# Editing a nanobody against holo-[acyl-carrier-protein] synthase

The starting design is a nanobody modelled against a largely helical face of holo-[acyl-carrier-protein] synthase from a candidate division WOR-3 bacterium. All structures and changes in binding here come from computation, not measurement.

Target sequence: MTLFKMISVGVDIVSVRRISFLIEKYGNRFLERVYSKRERNYCNGKKDPPICFAGKFAAKEAVIKALSLKNVSLKNIEILNSDGAPFVVVNGEVINGVSISVSHERDFAVAVCAFIKEV

Starting nanobody: EVQLVESGGGLVQAGDSLRLSCTASGRTSGIKLWAWFRQAPGKEREFVSVILPFIGITDYADSVRGRFSISADSAKNTVYLQMNSLKPEDTAVYYCAVSNYLVGSTFFSPDDYDHWGQGTQVTVSS

Structure prediction before any mutation:
Amino acid sequence: MTLFKMISVGVDIVSVRRISFLIEKYGNRFLERVYSKRERNYCNGKKDPPICFAGKFAAKEAVIKALSLKNVSLKNIEILNSDGAPFVVVNGEVINGVSISVSHERDFAVAVCAFIKEV
Amino acid sequence: EVQLVESGGGLVQAGDSLRLSCTASGRTSGIKLWAWFRQAPGKEREFVSVILPFIGITDYADSVRGRFSISADSAKNTVYLQMNSLKPEDTAVYYCAVSNYLVGSTFFSPDDYDHWGQGTQVTVSS
Repeated sequence: MTLFKMISVGVDIVSVRRISFLIEKYGNRFLERVYSKRERNYCNGKKDPPICFAGKFAAKEAVIKALSLKNVSLKNIEILNSDGAPFVVVNGEVINGVSISVSHERDFAVAVCAFIKEV
Repeated sequence: EVQLVESGGGLVQAGDSLRLSCTASGRTSGIKLWAWFRQAPGKEREFVSVILPFIGITDYADSVRGRFSISADSAKNTVYLQMNSLKPEDTAVYYCAVSNYLVGSTFFSPDDYDHWGQGTQVTVSS
């Protein structure tokens, strides 16, 4: 049986200043609701953690859009790294067929998620 | 895209309570922030309250803290503003606003919000 292949794309942009504000004002109330322990450990090891957190937030949102996820907590959409390349875990399961790219500029992080599926 | 409709405004006496509602329709799944602003005649819109449902955070302007309470009903795409112990100074048009993005620097400026309702009048007499 031959099926069409379709590309689903999600994109999101996040202000680093907004993430910094959320961290400063709400601390772990914000961080623990949005990021897994693995993600928090990773970003807190970076030179500028708010930039890392902003990138992961944008990536989570891009994944939601590309996969059309419903009712999934942001904490349960993990953006993790292996050999410098990001990969996605949703509710504990590695998602195959997705590609994530994250770019940072001083004030913003932008993420794109591409997902190839058969229709 | 997103349409917002406020309701629940009216004329009340000082000390009374009112409950405002804001219902969103259209592409509502991406909403990150819900806020209430108010505008008295001849004044700028001022921040009243915000809720970030995705992390369960609420915040309030100092002038209403302890008297007003914001809550959300995600199933109905609706947020509420419970206004207790109303004062004449609370007289204003109350606006609901939302943003689909975490762009900007705070939640307290009208510039942080992408979509606005038409407003509902609240009048508090002495």

Numbering is sequential along each chain, with no antibody scheme. The nanobody's CDR3 loop lies along target Ile13, Ser15, Arg18 and Phe21, while CDR2 covers target Tyr26, Phe30, Arg33 and Phe57. From CDR1, Lys32 forms a salt bridge with target Glu61. Each candidate edits the nanobody and is compared with the reference, the best design so far.

1. Ser105 in CDR3 grazes target Arg17, Arg18 and Phe21, and the nanobody's Phe108 rests on that same Phe21. What is Ser105→Asp + Phe108→Gln likely to do to binding? Prediction: likely diminish it. No reliable pose emerges. Losing an aromatic partner for Phe21 may be the cost, but the edits cannot be separated here.

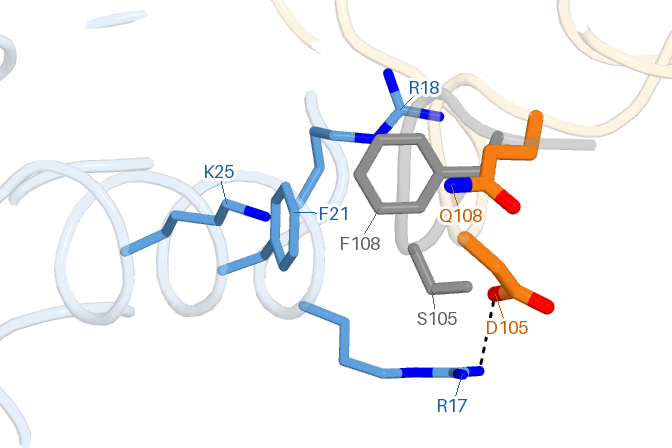
Ser105→Asp + Phe108→Gln beside target Arg17, Arg18, Phe21 and Lys25, with old side chains gray, new ones orange and target residues blue. Throughout, dashed lines are the polar contacts of just the one model drawn; the text follows the consensus of the predictions, so the two can differ.

2. Asp59 in CDR2 forms a salt bridge with target Lys25 and a hydrogen bond with Tyr26, while Phe107 in CDR3 packs against target Arg18, Phe21 and Leu22. Would Asp59→Phe + Phe107→Leu leave binding unaffected? Prediction: no, it would drop sharply. The complex cannot be modelled with confidence. Phenylalanine can replace neither of the aspartate's polar bonds, a plausible cause, though Leu107 may contribute.

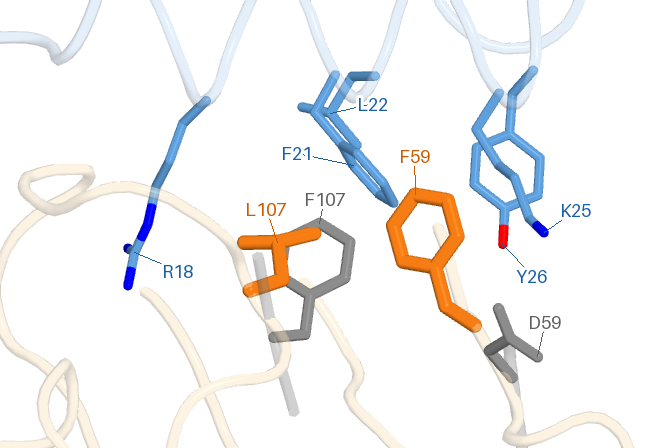
Asp59→Phe + Phe107→Leu with target Arg18, Phe21, Leu22, Lys25 and Tyr26.

3. Asp112 in CDR3 makes a salt bridge with target Arg18. Any binding benefit from Asp112→Phe? Prediction: none, it is a major liability. The nanobody finds no dependable pose. Since this edit comes alone, it suggests that Arg18 needs its negatively charged partner.

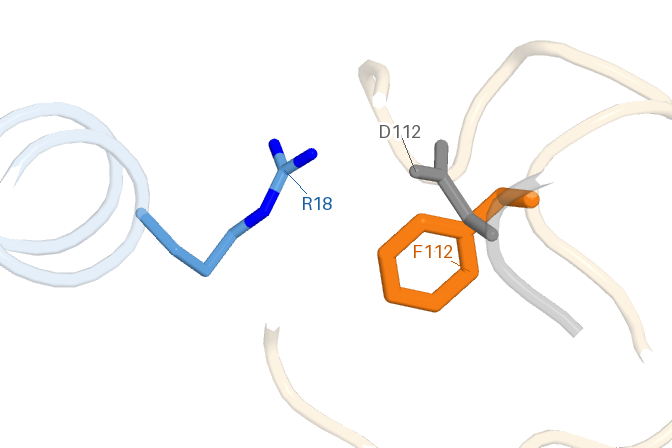
Asp112→Phe with target Arg18.

4. Ile55 in CDR2 packs against target Phe30 and Arg33, and Thr106 in CDR3 against Phe21. They also make backbone hydrogen bonds to target Arg33 and Arg18, respectively. True or false: Ile55→Asp + Thr106→Tyr would outperform the reference. Prediction: false, it would fall far short. The pose is too uncertain to interpret. A charge beside Phe30 or a bulky ring beside Phe21 could each be responsible.

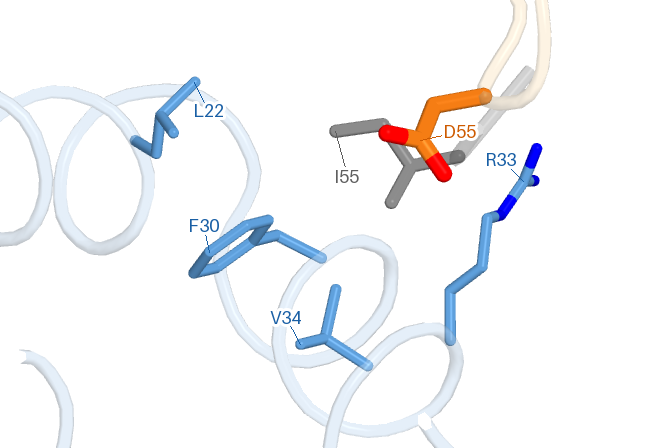
Ile55→Asp with target Leu22, Phe30, Arg33 and Val34.

5. Val103 in CDR3 touches target Ile13 and makes a backbone hydrogen bond to Arg18. Might Val103→Leu bind more poorly? Prediction: no, binding should be similar. Leucine keeps both contacts and also reaches the target's Val14 and Phe108. Extra hydrophobic contact with these strands apparently adds little.

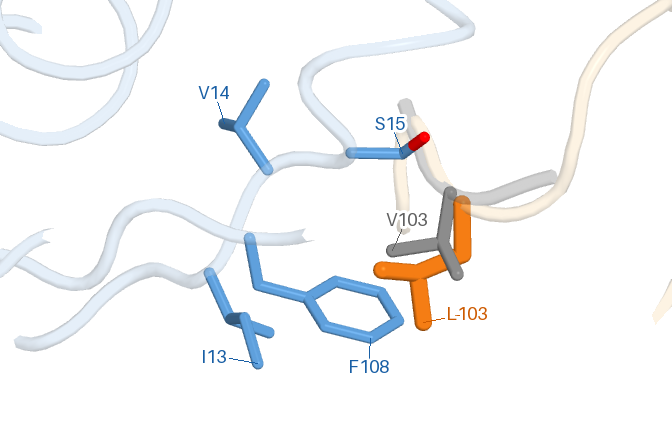
Val103→Leu with target Ile13, Val14, Ser15 and Phe108.

6. Starting again from Val103, with its contacts to target Ile13 and Arg18, what is Val103→Thr likely to do? Prediction: likely nothing. Threonine still packs on Ile13 but loses the Arg18 bond, while the nanobody's Gly56 gains a backbone hydrogen bond to target Arg29. Its valine-like shape may be enough here.

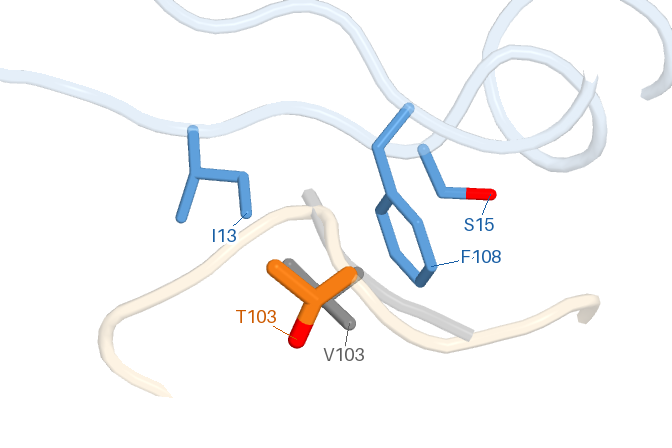
Val103→Thr with target Ile13, Ser15 and Phe108.

7. Leu33 in CDR1 only brushes target Arg18. Is it true that Leu33→Ile would leave binding unaffected? Prediction: yes, essentially. Isoleucine makes the same faint contact, so this conservative swap probably changes little that the target encounters.

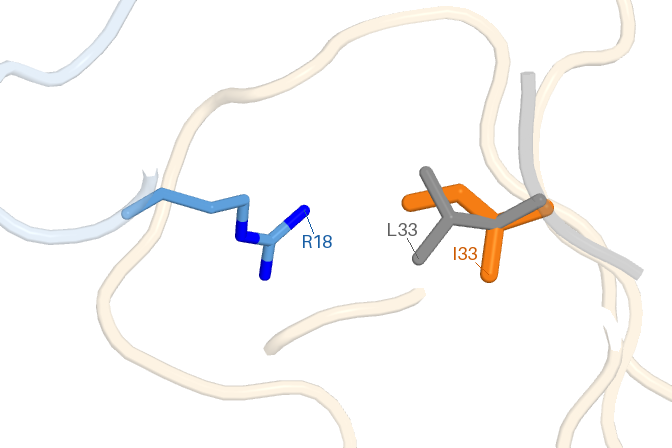
Leu33→Ile with target Arg18.

8. Ile55 packs against target Phe30 and Arg33, with a backbone hydrogen bond to the latter. Any benefit from Ile55→Ala? Prediction: yes, a large one. Alanine makes only light contact with target Arg29, Phe30, Arg33 and Val34, so added contacts do not explain the gain. Perhaps a small, uncharged side chain lets CDR2 settle more comfortably against the helix. This candidate becomes the reference.

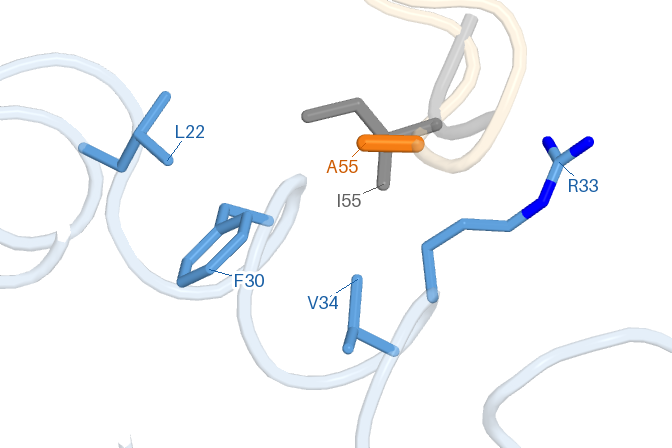
Ile55→Ala with target Leu22, Phe30, Arg33 and Val34.

9. Ser105 now packs against target Arg17, and Phe107 against Arg18, Phe21 and Leu22. True or false: Ser105→Asp + Phe107→Thr would beat the reference. Prediction: false, the two would tie. Asp105 forms a salt bridge with Arg17, while Thr107 keeps only Phe21. Elsewhere, the nanobody's Phe54 gains target Phe30 and Val103 loses target Ile13. The new charge pair may offset the lost packing. Neither edit is kept.

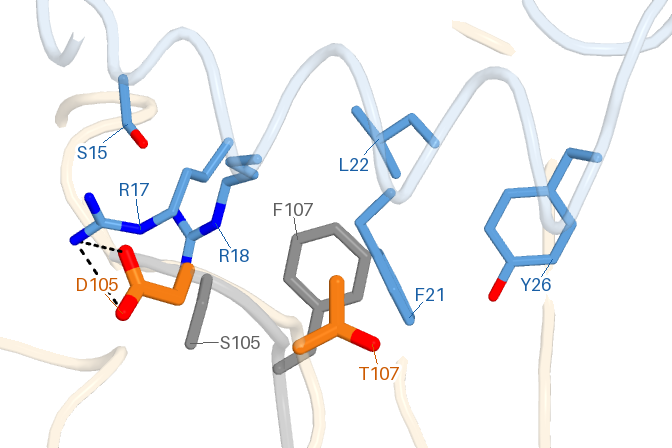
Ser105→Asp + Phe107→Thr with target Arg17, Arg18, Phe21 and Leu22.

10. Pro53 in CDR2 skims target Arg33. Val103 packs against the target's Ile13 and Phe108 and makes its backbone bond to Arg18. Might Pro53→Gln + Val103→Gln bind more poorly? Prediction: yes, poorer binding is expected. Gln53 finds no stable partner and Gln103 keeps only the backbone bond, although CDR2 gains packing on target Arg29 and Phe30. Lost contact with the strands, or loss of proline's rigidity, could explain the decline.

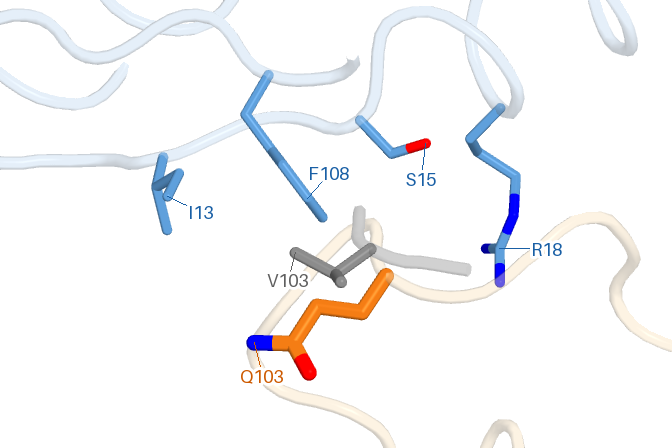
Val103→Gln with target Ile13, Ser15, Arg18 and Phe108.

11. Ser105 sits against target Arg17, and the nanobody's Phe108 against target Phe21 and Lys25. What is Ser105→Asp + Phe108→Tyr likely to do? Prediction: likely enhance binding. Asp105 again pairs with Arg17, while Tyr108 stays on Phe21 and hydrogen-bonds to Lys25. Unlike the glutamine in candidate 1, tyrosine offers a polar group while keeping the ring, which may matter, though neither edit is tested alone. Both enter the reference.

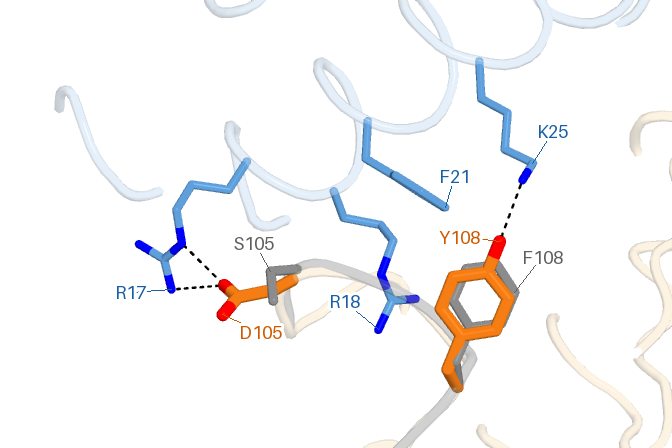
Ser105→Asp + Phe108→Tyr with target Arg17, Arg18, Phe21 and Lys25.

12. Leu102 in CDR3 packs against target Arg18 and Phe57 and shares a backbone-to-backbone hydrogen bond with Ser15. Would Leu102→Lys leave binding unaffected? Prediction: no, it would fall steeply. Lysine touches only target Ile13, and the loop shifts so that Tyr101 takes over the Ser15 bond and packs on Arg18. Other nanobody contacts with Phe57 and Ile13 are lost. A positive charge probably fits badly between an arginine and an aromatic ring.

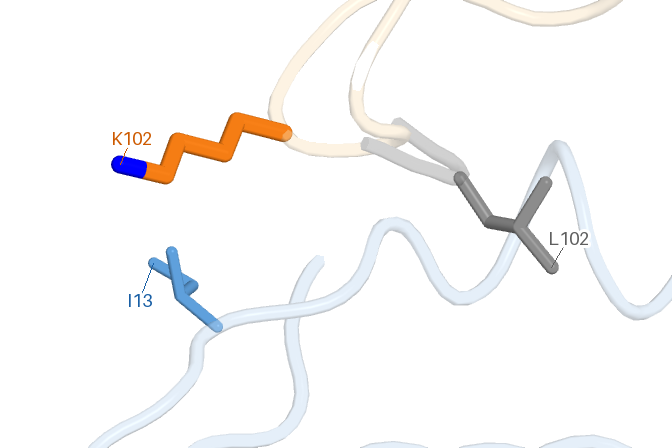
Leu102→Lys with target Ile13, the old nanobody laid onto the new pose.

13. Ile57 in CDR2 packs against target Tyr26 and Phe30, while Tyr101 in CDR3 just grazes target Asp12 and Arg18. Any benefit from Ile57→Leu + Tyr101→Ser? Prediction: yes, a benefit. Leu57 adds target Arg29 to its contacts, and Ser101 remains peripheral. The nanobody's Thr58 gains a backbone hydrogen bond to Tyr26 as Asp59 loses its own bond there, and both Asp59 and Phe107 pack against target Lys25. Leucine may fit the helical surface better, but the credit cannot be divided. Both edits are carried forward.

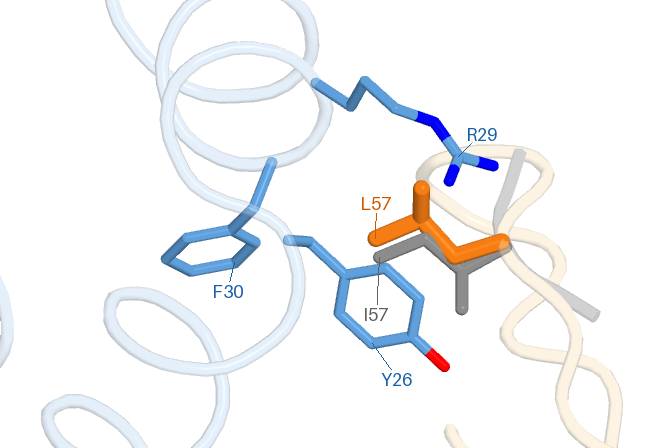
Ile57→Leu with target Tyr26, Arg29 and Phe30.

14. Gly56 in CDR2 lightly touches target Arg33, and Leu102 still contacts target Ser15, Arg18 and Phe57. True or false: Gly56→Ala + Leu102→Lys would outperform the reference. Prediction: false, it would do far worse. Ala56 remains marginal, while Lys102 gives up the leucine's contacts and merely brushes Ile13 and Ser15. Given candidate 12, the lysine is the likelier cause.

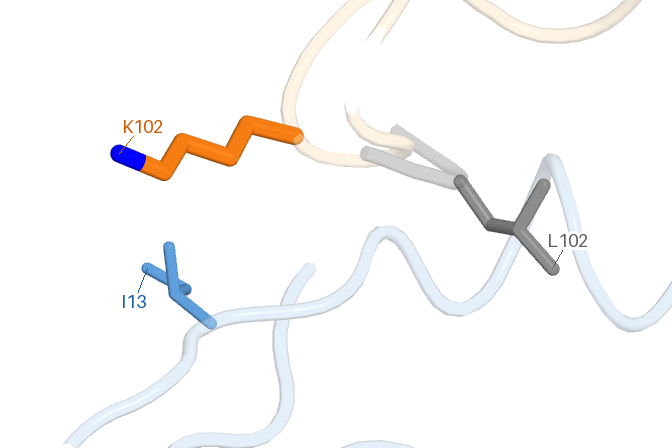
Leu102→Lys with target Ile13, the old nanobody laid onto the new pose.

15. Thr106 packs against target Phe21 and makes a backbone hydrogen bond to Arg18. Might Thr106→Glu bind more poorly? Prediction: no, binding should be similar. Glutamate keeps both contacts and forms no salt bridge, with small contact gains elsewhere at target Arg17 and Arg33. A bond made through the backbone can plausibly survive this change of side chain. The reference stands.

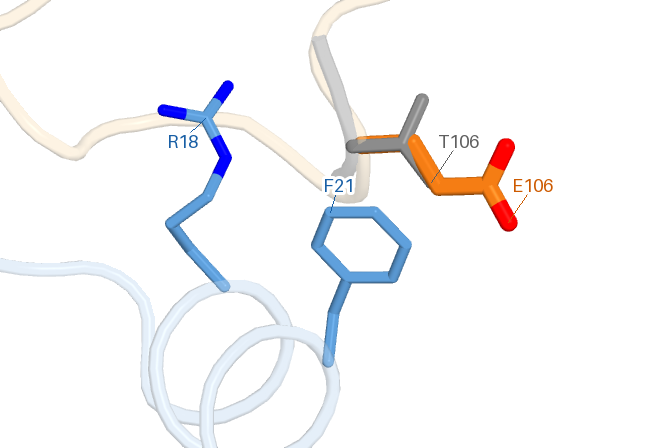
Thr106→Glu with target Arg18 and Phe21.

16. Ser101 has only a glancing contact with target Arg18. What is Ser101→Glu likely to do? Prediction: likely diminish binding. Glutamate also stays at the fringe of Arg18 without forming a salt bridge, so the contacts leave the decline unexplained. Repulsion from nearby target Asp12 is one possibility.

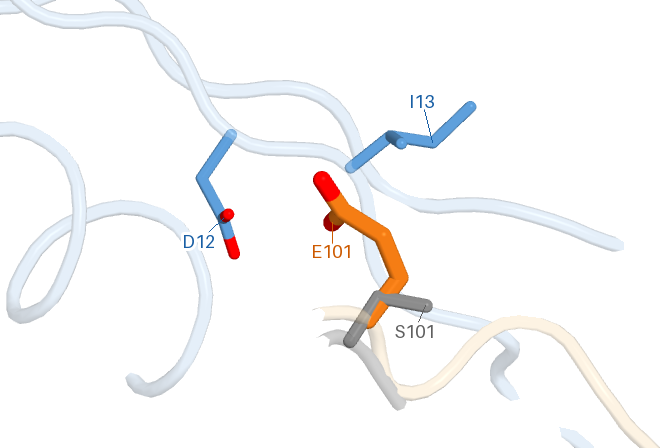
Ser101→Glu with target Asp12 and Ile13.

The best design is candidate 13, carrying Ile55→Ala + Ile57→Leu + Tyr101→Ser + Ser105→Asp + Phe108→Tyr. It is predicted to bind far better than the start, and its interface is modelled with confidence.

Final nanobody: EVQLVESGGGLVQAGDSLRLSCTASGRTSGIKLWAWFRQAPGKEREFVSVILPFAGLTDYADSVRGRFSISADSAKNTVYLQMNSLKPEDTAVYYCAVSNSLVGDTFYSPDDYDHWGQGTQVTVSS

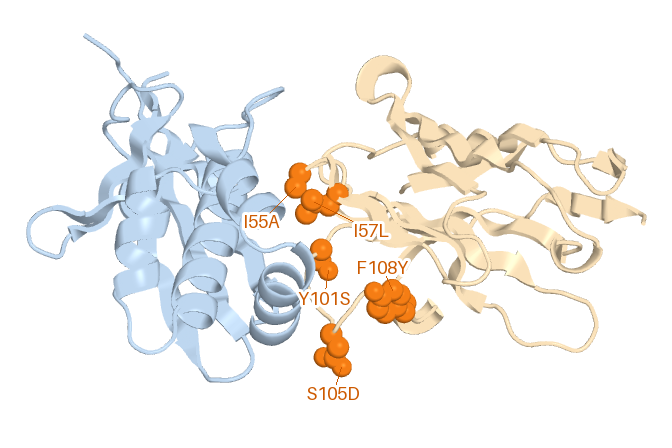
The final complex, with the target pale blue, the nanobody pale orange and side chains that differ from the start as orange spheres.

So what does this target want? The predictions favor acidic side chains placed where they can pair with its positive charges: Asp112 with target Arg18 and, on less direct evidence, Asp59 with Lys25 and Asp105 with Arg17. Nanobody Lys32 supplies the opposite pairing with target Glu61, though it is never edited.

They also favor a hydrophobic Leu102 against target Arg18 and Phe57, with the CDR3 backbone bonded to Ser15, and aromatic rings at 107 and 108 over target Phe21. In CDR2, the preferred arrangement is a small Ala55 beside target Arg33, flanked by Phe54 and Leu57 packing on Phe30. Position 103 tolerates valine, leucine or threonine, and 106 accepts threonine or glutamate.

The clearest things to avoid, by these predictions, are lysine at 102, phenylalanine in place of Asp112, and glutamate at 101. Extra contact alone brings no assured gain: the largest predicted improvement comes from making a side chain smaller.